Mutational analysis of a nanobody designed against a DUF6894 family protein

The target was a DUF6894 family protein from Aureimonas altamirensis, with the sequence: MPLYFFHVAGAVTINDDVGTVLADDHAACLTLVQSTAEVVKDAGDKFCPSAEVRASVVDRDGHSLMQLKLTLMPQRSAPSRR

The starting nanobody, numbered sequentially along its chain, was: EVQLVESGGGLVEAGGSLRLSCVASGLTFSRKIMAWFRQVPGQEREFVSHISWNGDTTYYADSVKGRFTISRDNAKNAMYLQMNELKPDDTAVYYCAATYAIFRGYVRPENYPFWGQGTQVTVSS

Predicted complex (target, then binder):
Amino acid sequence: MPLYFFHVAGAVTINDDVGTVLADDHAACLTLVQSTAEVVKDAGDKFCPSAEVRASVVDRDGHSLMQLKLTLMPQRSAPSRR
Amino acid sequence: EVQLVESGGGLVEAGGSLRLSCVASGLTFSRKIMAWFRQVPGQEREFVSHISWNGDTTYYADSVKGRFTISRDNAKNAMYLQMNELKPDDTAVYYCAATYAIFRGYVRPENYPFWGQGTQVTVSS
């Protein structure tokens, strides 16, 4: 069973040096999505008015398998308006 | 806004007991690993104990095993540390900390994004 490491950077920084055993890459993807949603929910004021969170899952060999990036951007700065 | 508020610190004679409380707000408490750390001035924060989100799994630093008991009540958004057989070496500021269950490294303070302000515990000889 593969060992996965989950990291967060941006508005919140968390480094995983223990890892979690999961069934496969699909399970790792679901875990990444769910965990990132919790981080963004709890970031609150840190996430507004603009922020970025980058959450990644890394395999045992240190290779990044996937990244979830959430970006909050102000709508009032749209170039077509100014 | 996330807040962790410790209480229950104080002065106690060696061999005595104290119970610390940490009440949380502004986070999903039932989804967090909760921990106690302690710090003596001039030293790094020392891991004391942590408890899984549902309370089923607890870990203790060797220096407190058998004397301290961590618990939680998710209905009250609260975590507790029962400290028995206190020693002068237990004198420190005790901090409540919280982290996400999936981001492992639970004994390392840098992996806890949420912290309380601390409560002083002083154990006299």

All structures and effects on binding described here were computed by structure prediction, and none was measured in the laboratory.

The first variant combined R108E, E110P and F114R in the nanobody's CDR3, and its predicted effect was negative. In the starting design, R108 formed a salt bridge with target D17, F114 rested against target D42, and E110 only grazed target T13. The variant could not be placed reliably on the target. Reversing the charge beside D17 was a plausible cause, although the three mutations were not separated.

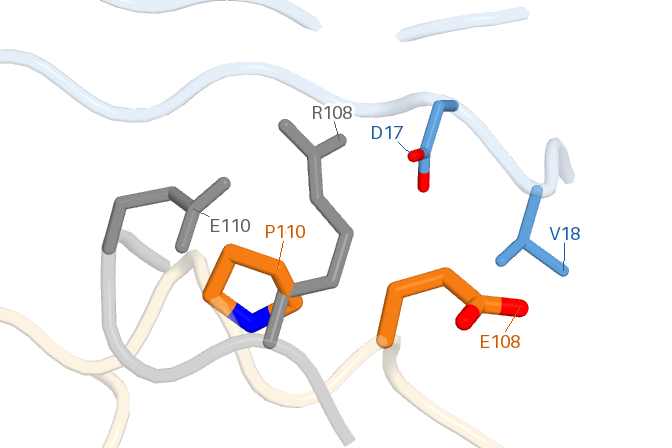
R108E and E110P are overlaid on the earlier pose near target D17 and V18, with old side chains in gray, new ones in orange and target residues in blue. Only one of the repeated predictions is pictured each time, with dashes for its possible hydrogen bonds; the text goes by what most predictions agree on, which may be fewer bonds.

Y100R, also in CDR3, was expected to hurt binding. The tyrosine had lain against target I14, E38, V39 and D42, hydrogen bonding to D42, whereas the arginine variant had no dependable binding mode. Despite the nearby acids, a flexible, charged side chain was probably a poor substitute for a ring against I14 and V39.

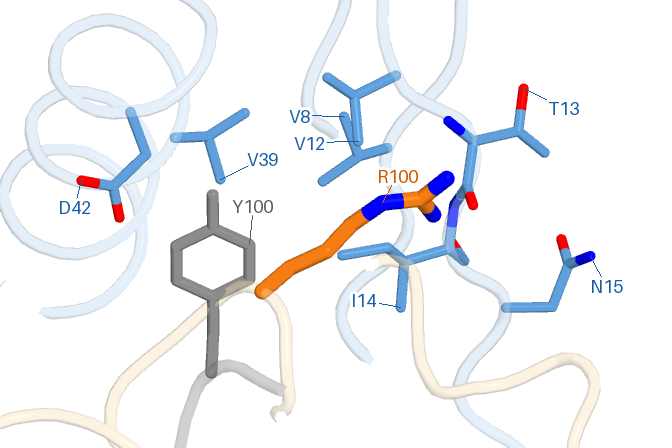
Y100R is overlaid on the earlier pose near target I14, V39 and D42.

For T28S, Y100A and R108S together, the predicted effect was negative. The original residues had supplied a hydrogen bond from CDR1 to target K41, the aromatic contact around I14 and V39, and the salt bridge to D17. All three side chains became smaller and the complex became uncertain, with no single mutation identifiable as the cause.

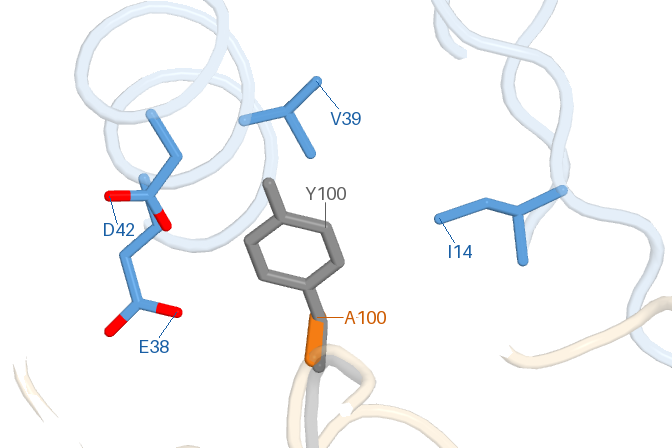
Y100A is overlaid on the earlier pose beside target I14, E38, V39 and D42.

The combination of G26E, Y100F and R104Y was expected to hurt. G26 in CDR1 had no stable contact, while R104 in CDR3 had lain along target D16, V18 and G19. Phenylalanine kept the ring at position 100 but lacked the hydroxyl for bonding to D42. The variant also became more negative against an acidic surface, which may have mattered, but its placement was too uncertain to tell.

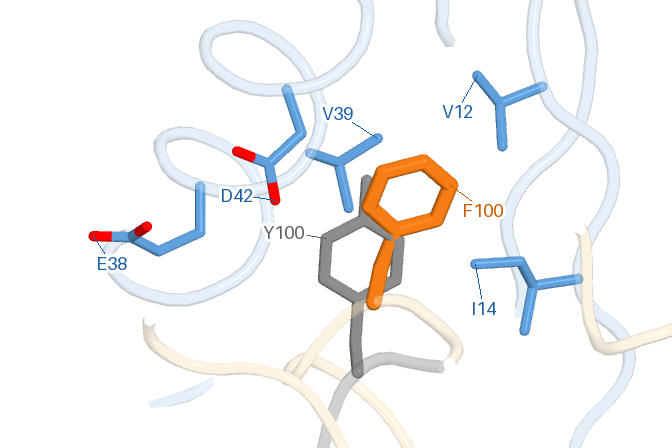
Y100F is shown with target I14, E38, V39 and D42.

T57S, F103Y, Y106Q and N111Q together had a positive predicted effect, and this variant became the baseline. In CDR3, F103 had contacted target F6, V8, I14, S35 and V39, whereas Y103 lay against F6, I14 and D16 and hydrogen bonded to the F6 backbone. Q106 bonded to target D16 and touched V18, where tyrosine had made no lasting contact. Q111 kept the asparagine's bond to the target N15 backbone and added one to D17, although it lost the contact with I14.

Elsewhere, nanobody I102 exchanged its packing against target T20 for a backbone hydrogen bond, and R104 drew away from D16 and V18. Position 57 in CDR2 remained outside the interface. The new hydrogen bonds to the target's strand and acidic loop offered a likely explanation for the gain, though no mutation could be credited individually.

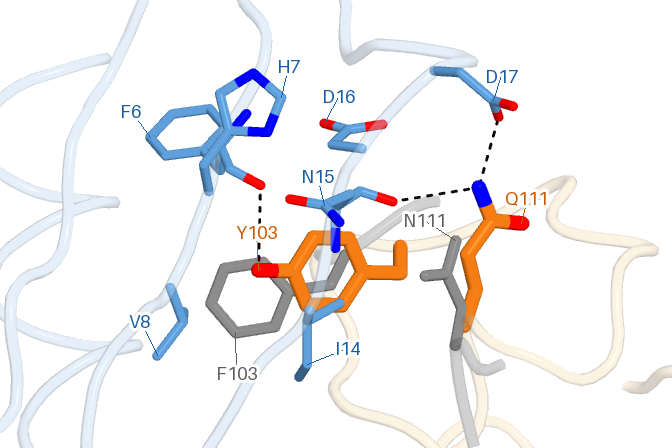
F103Y and N111Q are shown with target F6, I14, N15, D16 and D17.

R31S alone, in CDR1, was expected to hurt considerably. The arginine had rested against E38 on the target's helix, and with serine the nanobody no longer took up a well-defined position. In this background, the long, positive side chain apparently helped to hold CDR1 against the acidic helix.

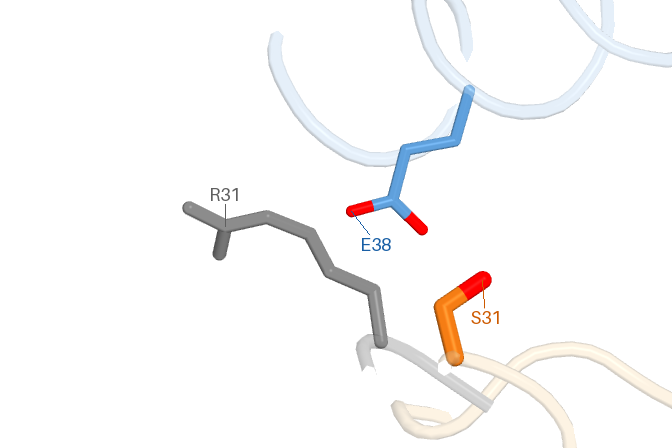
R31S is shown with target E38.

When R31S was combined with Y100F and R104N, the predicted effect was strongly positive, and all three mutations entered the baseline. S31 hardly reached E38. F100 kept the contacts with I14, E38 and V39 but gave up D42, against which nanobody K32 now packed in addition to forming its salt bridge. N104, like the arginine by this stage, only brushed V18. Q106 gained a bond to the D17 backbone and Q111 settled against I14, while the I102 bond to T20 and the Y103 packing with F6 were lost.

These modest shifts did not readily explain so large a gain. Since R31S and Y100F had each appeared in an unfavorable variant, their effects seemed to depend on the accompanying residues.

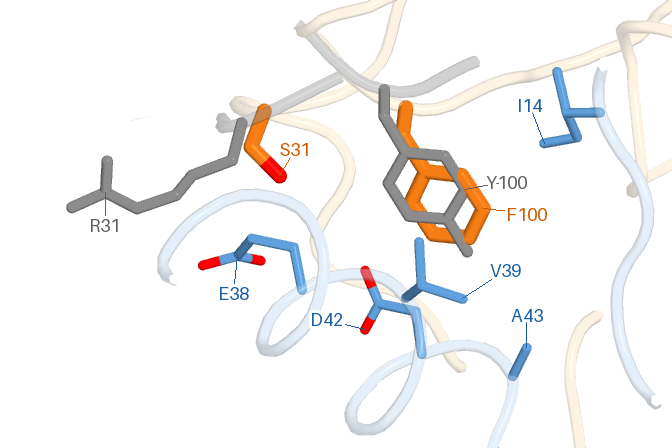
Y100F and R31S are shown with target I14, E38, V39 and D42.

A strongly negative effect was predicted for L27I and K32V in CDR1 together with G105A in CDR3. L27 and G105 had been only marginally in contact with target D42 and V18, respectively, but K32 had both packed and paired its charge with D42. No reliable complex emerged. Valine cannot form a salt bridge, making K32V the likeliest cause, although replacing glycine could also have strained CDR3.

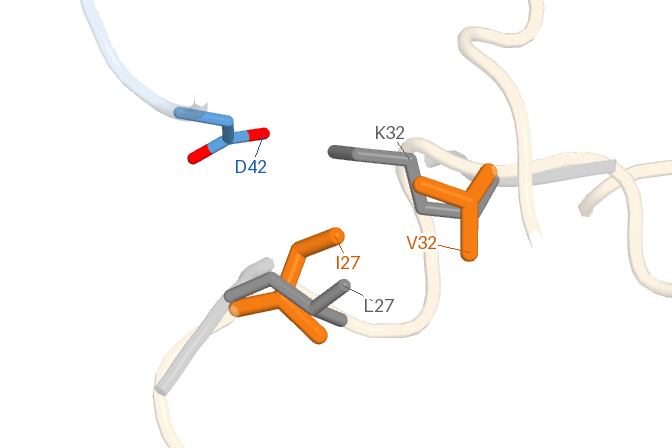
K32V and L27I are overlaid on the earlier pose beside target D42.

The variant carrying S31P, F100L, N104S and R108L was expected to hurt greatly. S31 and N104 had contributed little direct contact, whereas F100 had covered I14, E38 and V39, and R108 had paired with D17. The modelled binding mode became uncertain. Loss of the ring, loss of the charge and a proline's constraint on CDR1 were all possible reasons.

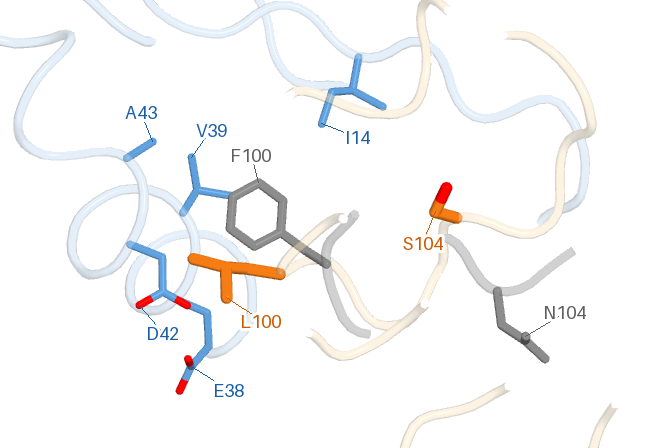
F100L and N104S are overlaid on the earlier pose, with target I14, E38 and V39 nearby.

W53D, in CDR2, was expected to help and was carried into the baseline. Neither tryptophan nor aspartate made a persistent contact with the target. The only gain was in CDR1, where the T28 backbone formed a hydrogen bond to D42. The benefit was therefore presumably indirect, and the contacts did not reveal how it arose.

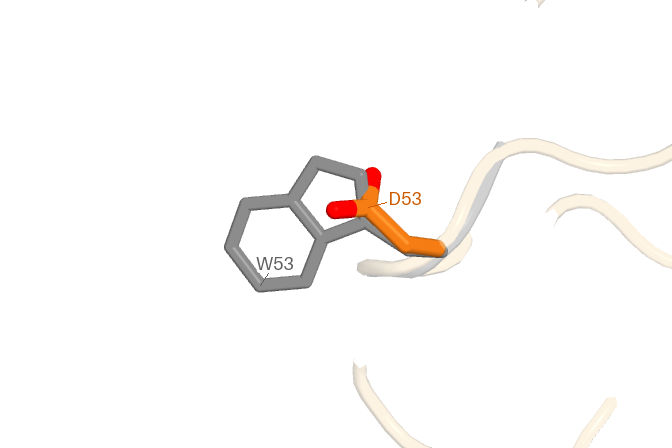
W53D is shown, with no target residue close enough to be drawn.

The predicted effect of P113Y, near the end of CDR3, was strongly negative. Proline had sat against target I14, while tyrosine reached instead to V12, A43 and K46, and the neighboring F114 lost its contact with A43. Touching more of the target thus brought no benefit, perhaps because the compact, rigid proline had both fitted I14 and positioned the loop.

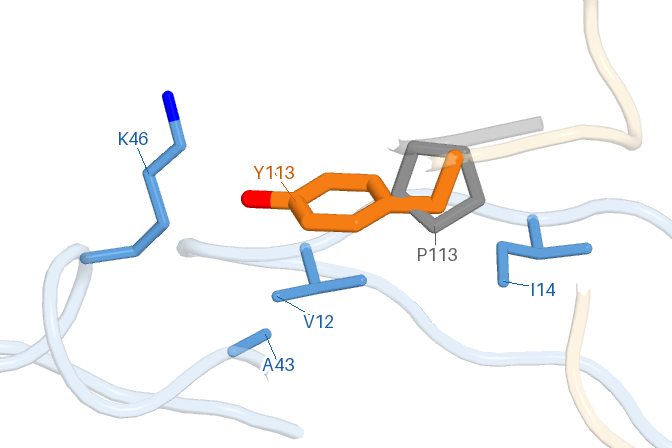
P113Y is shown with target V12, I14, A43 and K46.

F100L, Y103F and Q106Y in combination were expected to hurt badly. Besides removing the ring at position 100, they took away the hydroxyl that could bond to the F6 backbone and the glutamine that had bonded to D16 and the D17 backbone. The nanobody's placement became unreliable, consistent with a role for these groups that could not be apportioned among them.

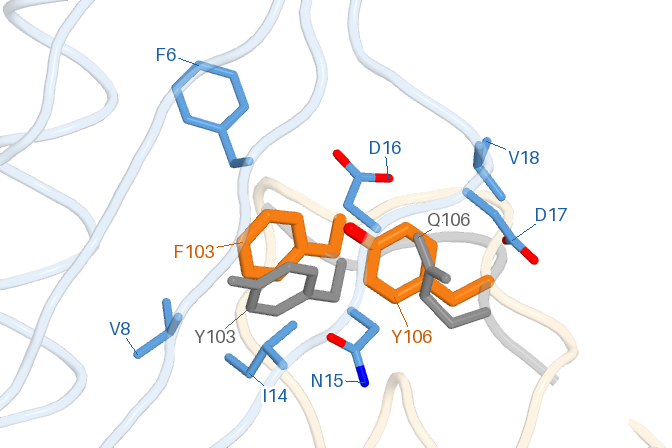
Q106Y and Y103F are shown with target F6, I14, D16, D17 and V18.

On its own, Q111M had a large negative predicted effect. Methionine lay against target I14, N15 and D16, but lacked the glutamine's hydrogen bonds to the N15 backbone and D17. Q106 also lost its bond to the D17 backbone, and F114 left A43. Although I102 regained its bond to T20, the result suggested that nonpolar bulk could not replace the amide at this polar loop.

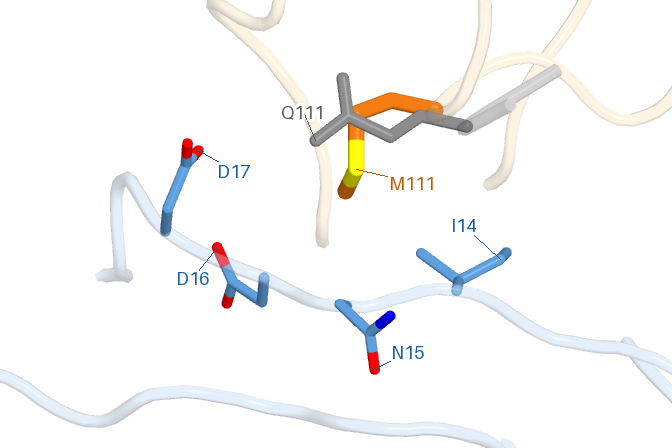
Q111M is shown with target I14, N15, D16 and D17.

Introducing L27N, T28R, F100H and R108E was expected to hurt substantially. In the baseline, L27 lay against D42, T28 bonded to K41 and D42, F100 covered I14 and V39, and R108 paired with D17. The variant yielded no trustworthy complex. It may have suffered from like charges near K41 and D17, or from the more polar ring at position 100.

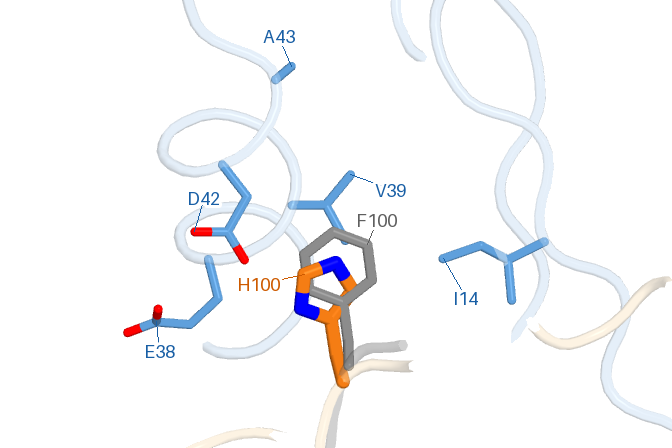
F100H is shown with target I14, E38, V39 and D42.

For Q111K, the predicted effect was strongly negative. Lysine preserved the bond to the N15 backbone and formed a salt bridge with D17, but it lost the glutamine's packing against I14, and Q106 again lost its bond to the D17 backbone. Together with the methionine result, this suggested that glutamine was favored for combining hydrogen bonding with a close fit that supported Q106. A complementary charge was not sufficient.

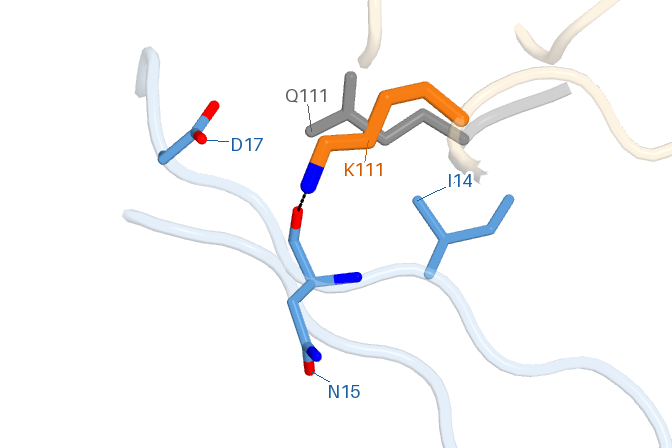
Q111K is shown with target I14, N15 and D17.

F100L, Q106E and F114W were together expected to hurt severely. L100 retained the phenylalanine's contacts and added target S35, while W114 kept D42 but lost A43. E106 bonded to the backbone of D17 and V18, yet placed a negative charge close to D16 and D17, where glutamine had bonded to D16. Repulsion was the most evident explanation, though it was not isolated. Gains elsewhere, including an S31 bond to E38, came with lost packing of K32 against D42 and I102 against S35.

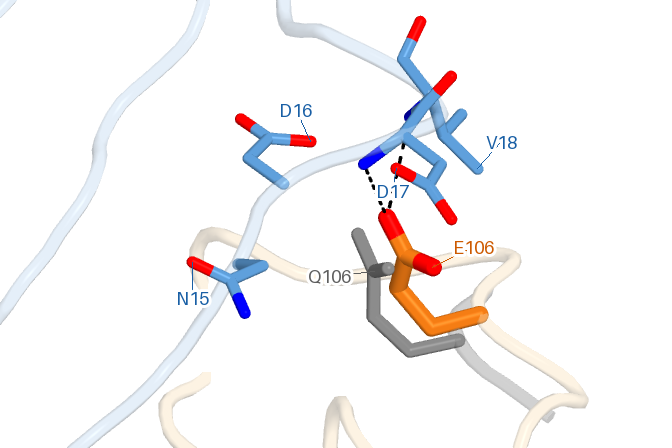
Q106E is shown with target N15, D16, D17 and V18.

The set N104G, Q106Y and Q111K also had a strongly negative predicted effect. Position 104 remained at the fringe of V18, and K111 again paired with D17 without packing against I14. Y106 made no sustained contact, forfeiting the glutamine's interactions with D16, D17 and V18, and Y103 lost its bond to the F6 backbone. New contacts, including S31 with E38 and F100 with D42, apparently did not offset the weakened hydrogen bond network.

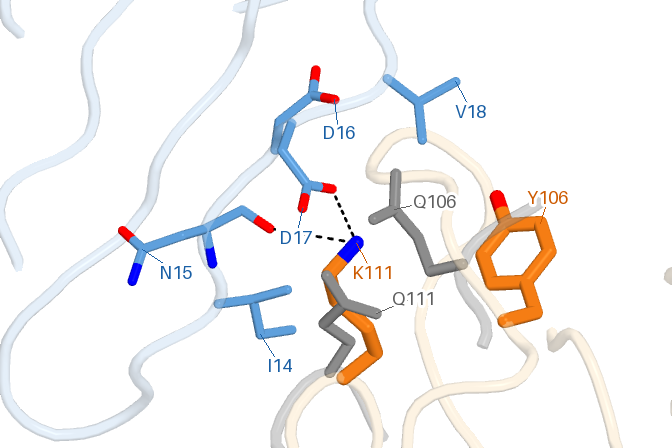
Q111K and Q106Y are shown with target I14, N15, D16, D17 and V18.

N104D was expected to leave binding essentially unchanged, and the baseline retained asparagine. Both residues made only glancing contact with V18. The added negative charge was probably tolerated because it lay at the edge of the interface.

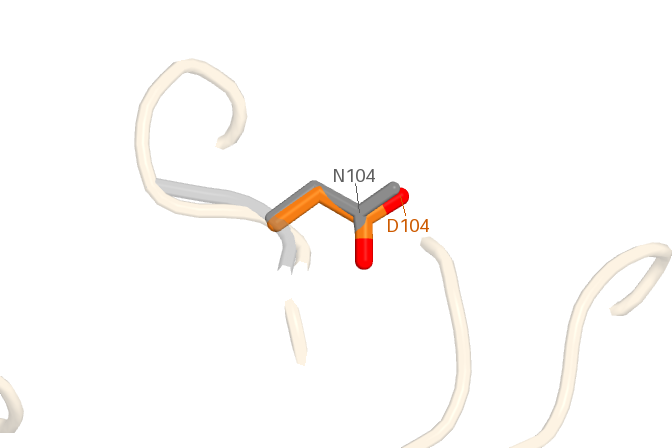
N104D is shown, with no target residue close enough to be drawn.

The best design overall carried R31S, W53D, T57S, Y100F, F103Y, R104N, Y106Q and N111Q. It had a confidently modelled interface and was predicted to bind far better than the starting nanobody. Its sequence was: EVQLVESGGGLVEAGGSLRLSCVASGLTFSSKIMAWFRQVPGQEREFVSHISDNGDSTYYADSVKGRFTISRDNAKNAMYLQMNELKPDDTAVYYCAATFAIYNGQVRPEQYPFWGQGTQVTVSS

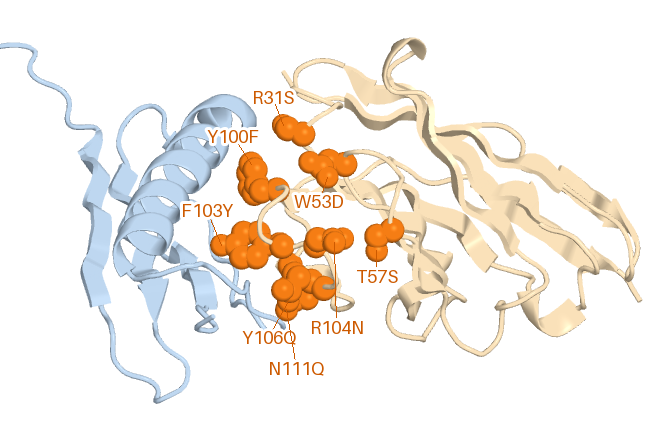
The final complex is shown with the target in pale blue, the nanobody in pale orange and the side chains that differ from the start as orange spheres.

Overall, the predictions favored a nanobody whose CDR3 covered the target's nonpolar patch and hydrogen bonded to the adjoining acidic loop. The nonpolar contacts came from an aromatic F100 against I14 and V39, I102 against F6, T20, T31 and S35, a compact P113 against I14, and F114 against D42 and A43. Y103 bonded to the F6 backbone, the neutral amides of Q106 and Q111 engaged N15, D16 and D17, and the positive R108 paired with D17. CDR1 held the helix through T28 at K41 and D42, and through the positive K32 at D42. Support was most direct for positions 100, 111 and 113, which were mutated singly.

The predictions disfavored arginine at 100, methionine or lysine at 111, and tyrosine at 113. Variants that placed an acid at 106 or 108, or removed the charge at 32 or 108, also fared poorly, although always with other mutations present. Aspartate was tolerated at 104 and favored at 53, where it had little or no contact with the target, while serine at 31 was favored only in company with Y100F and R104N.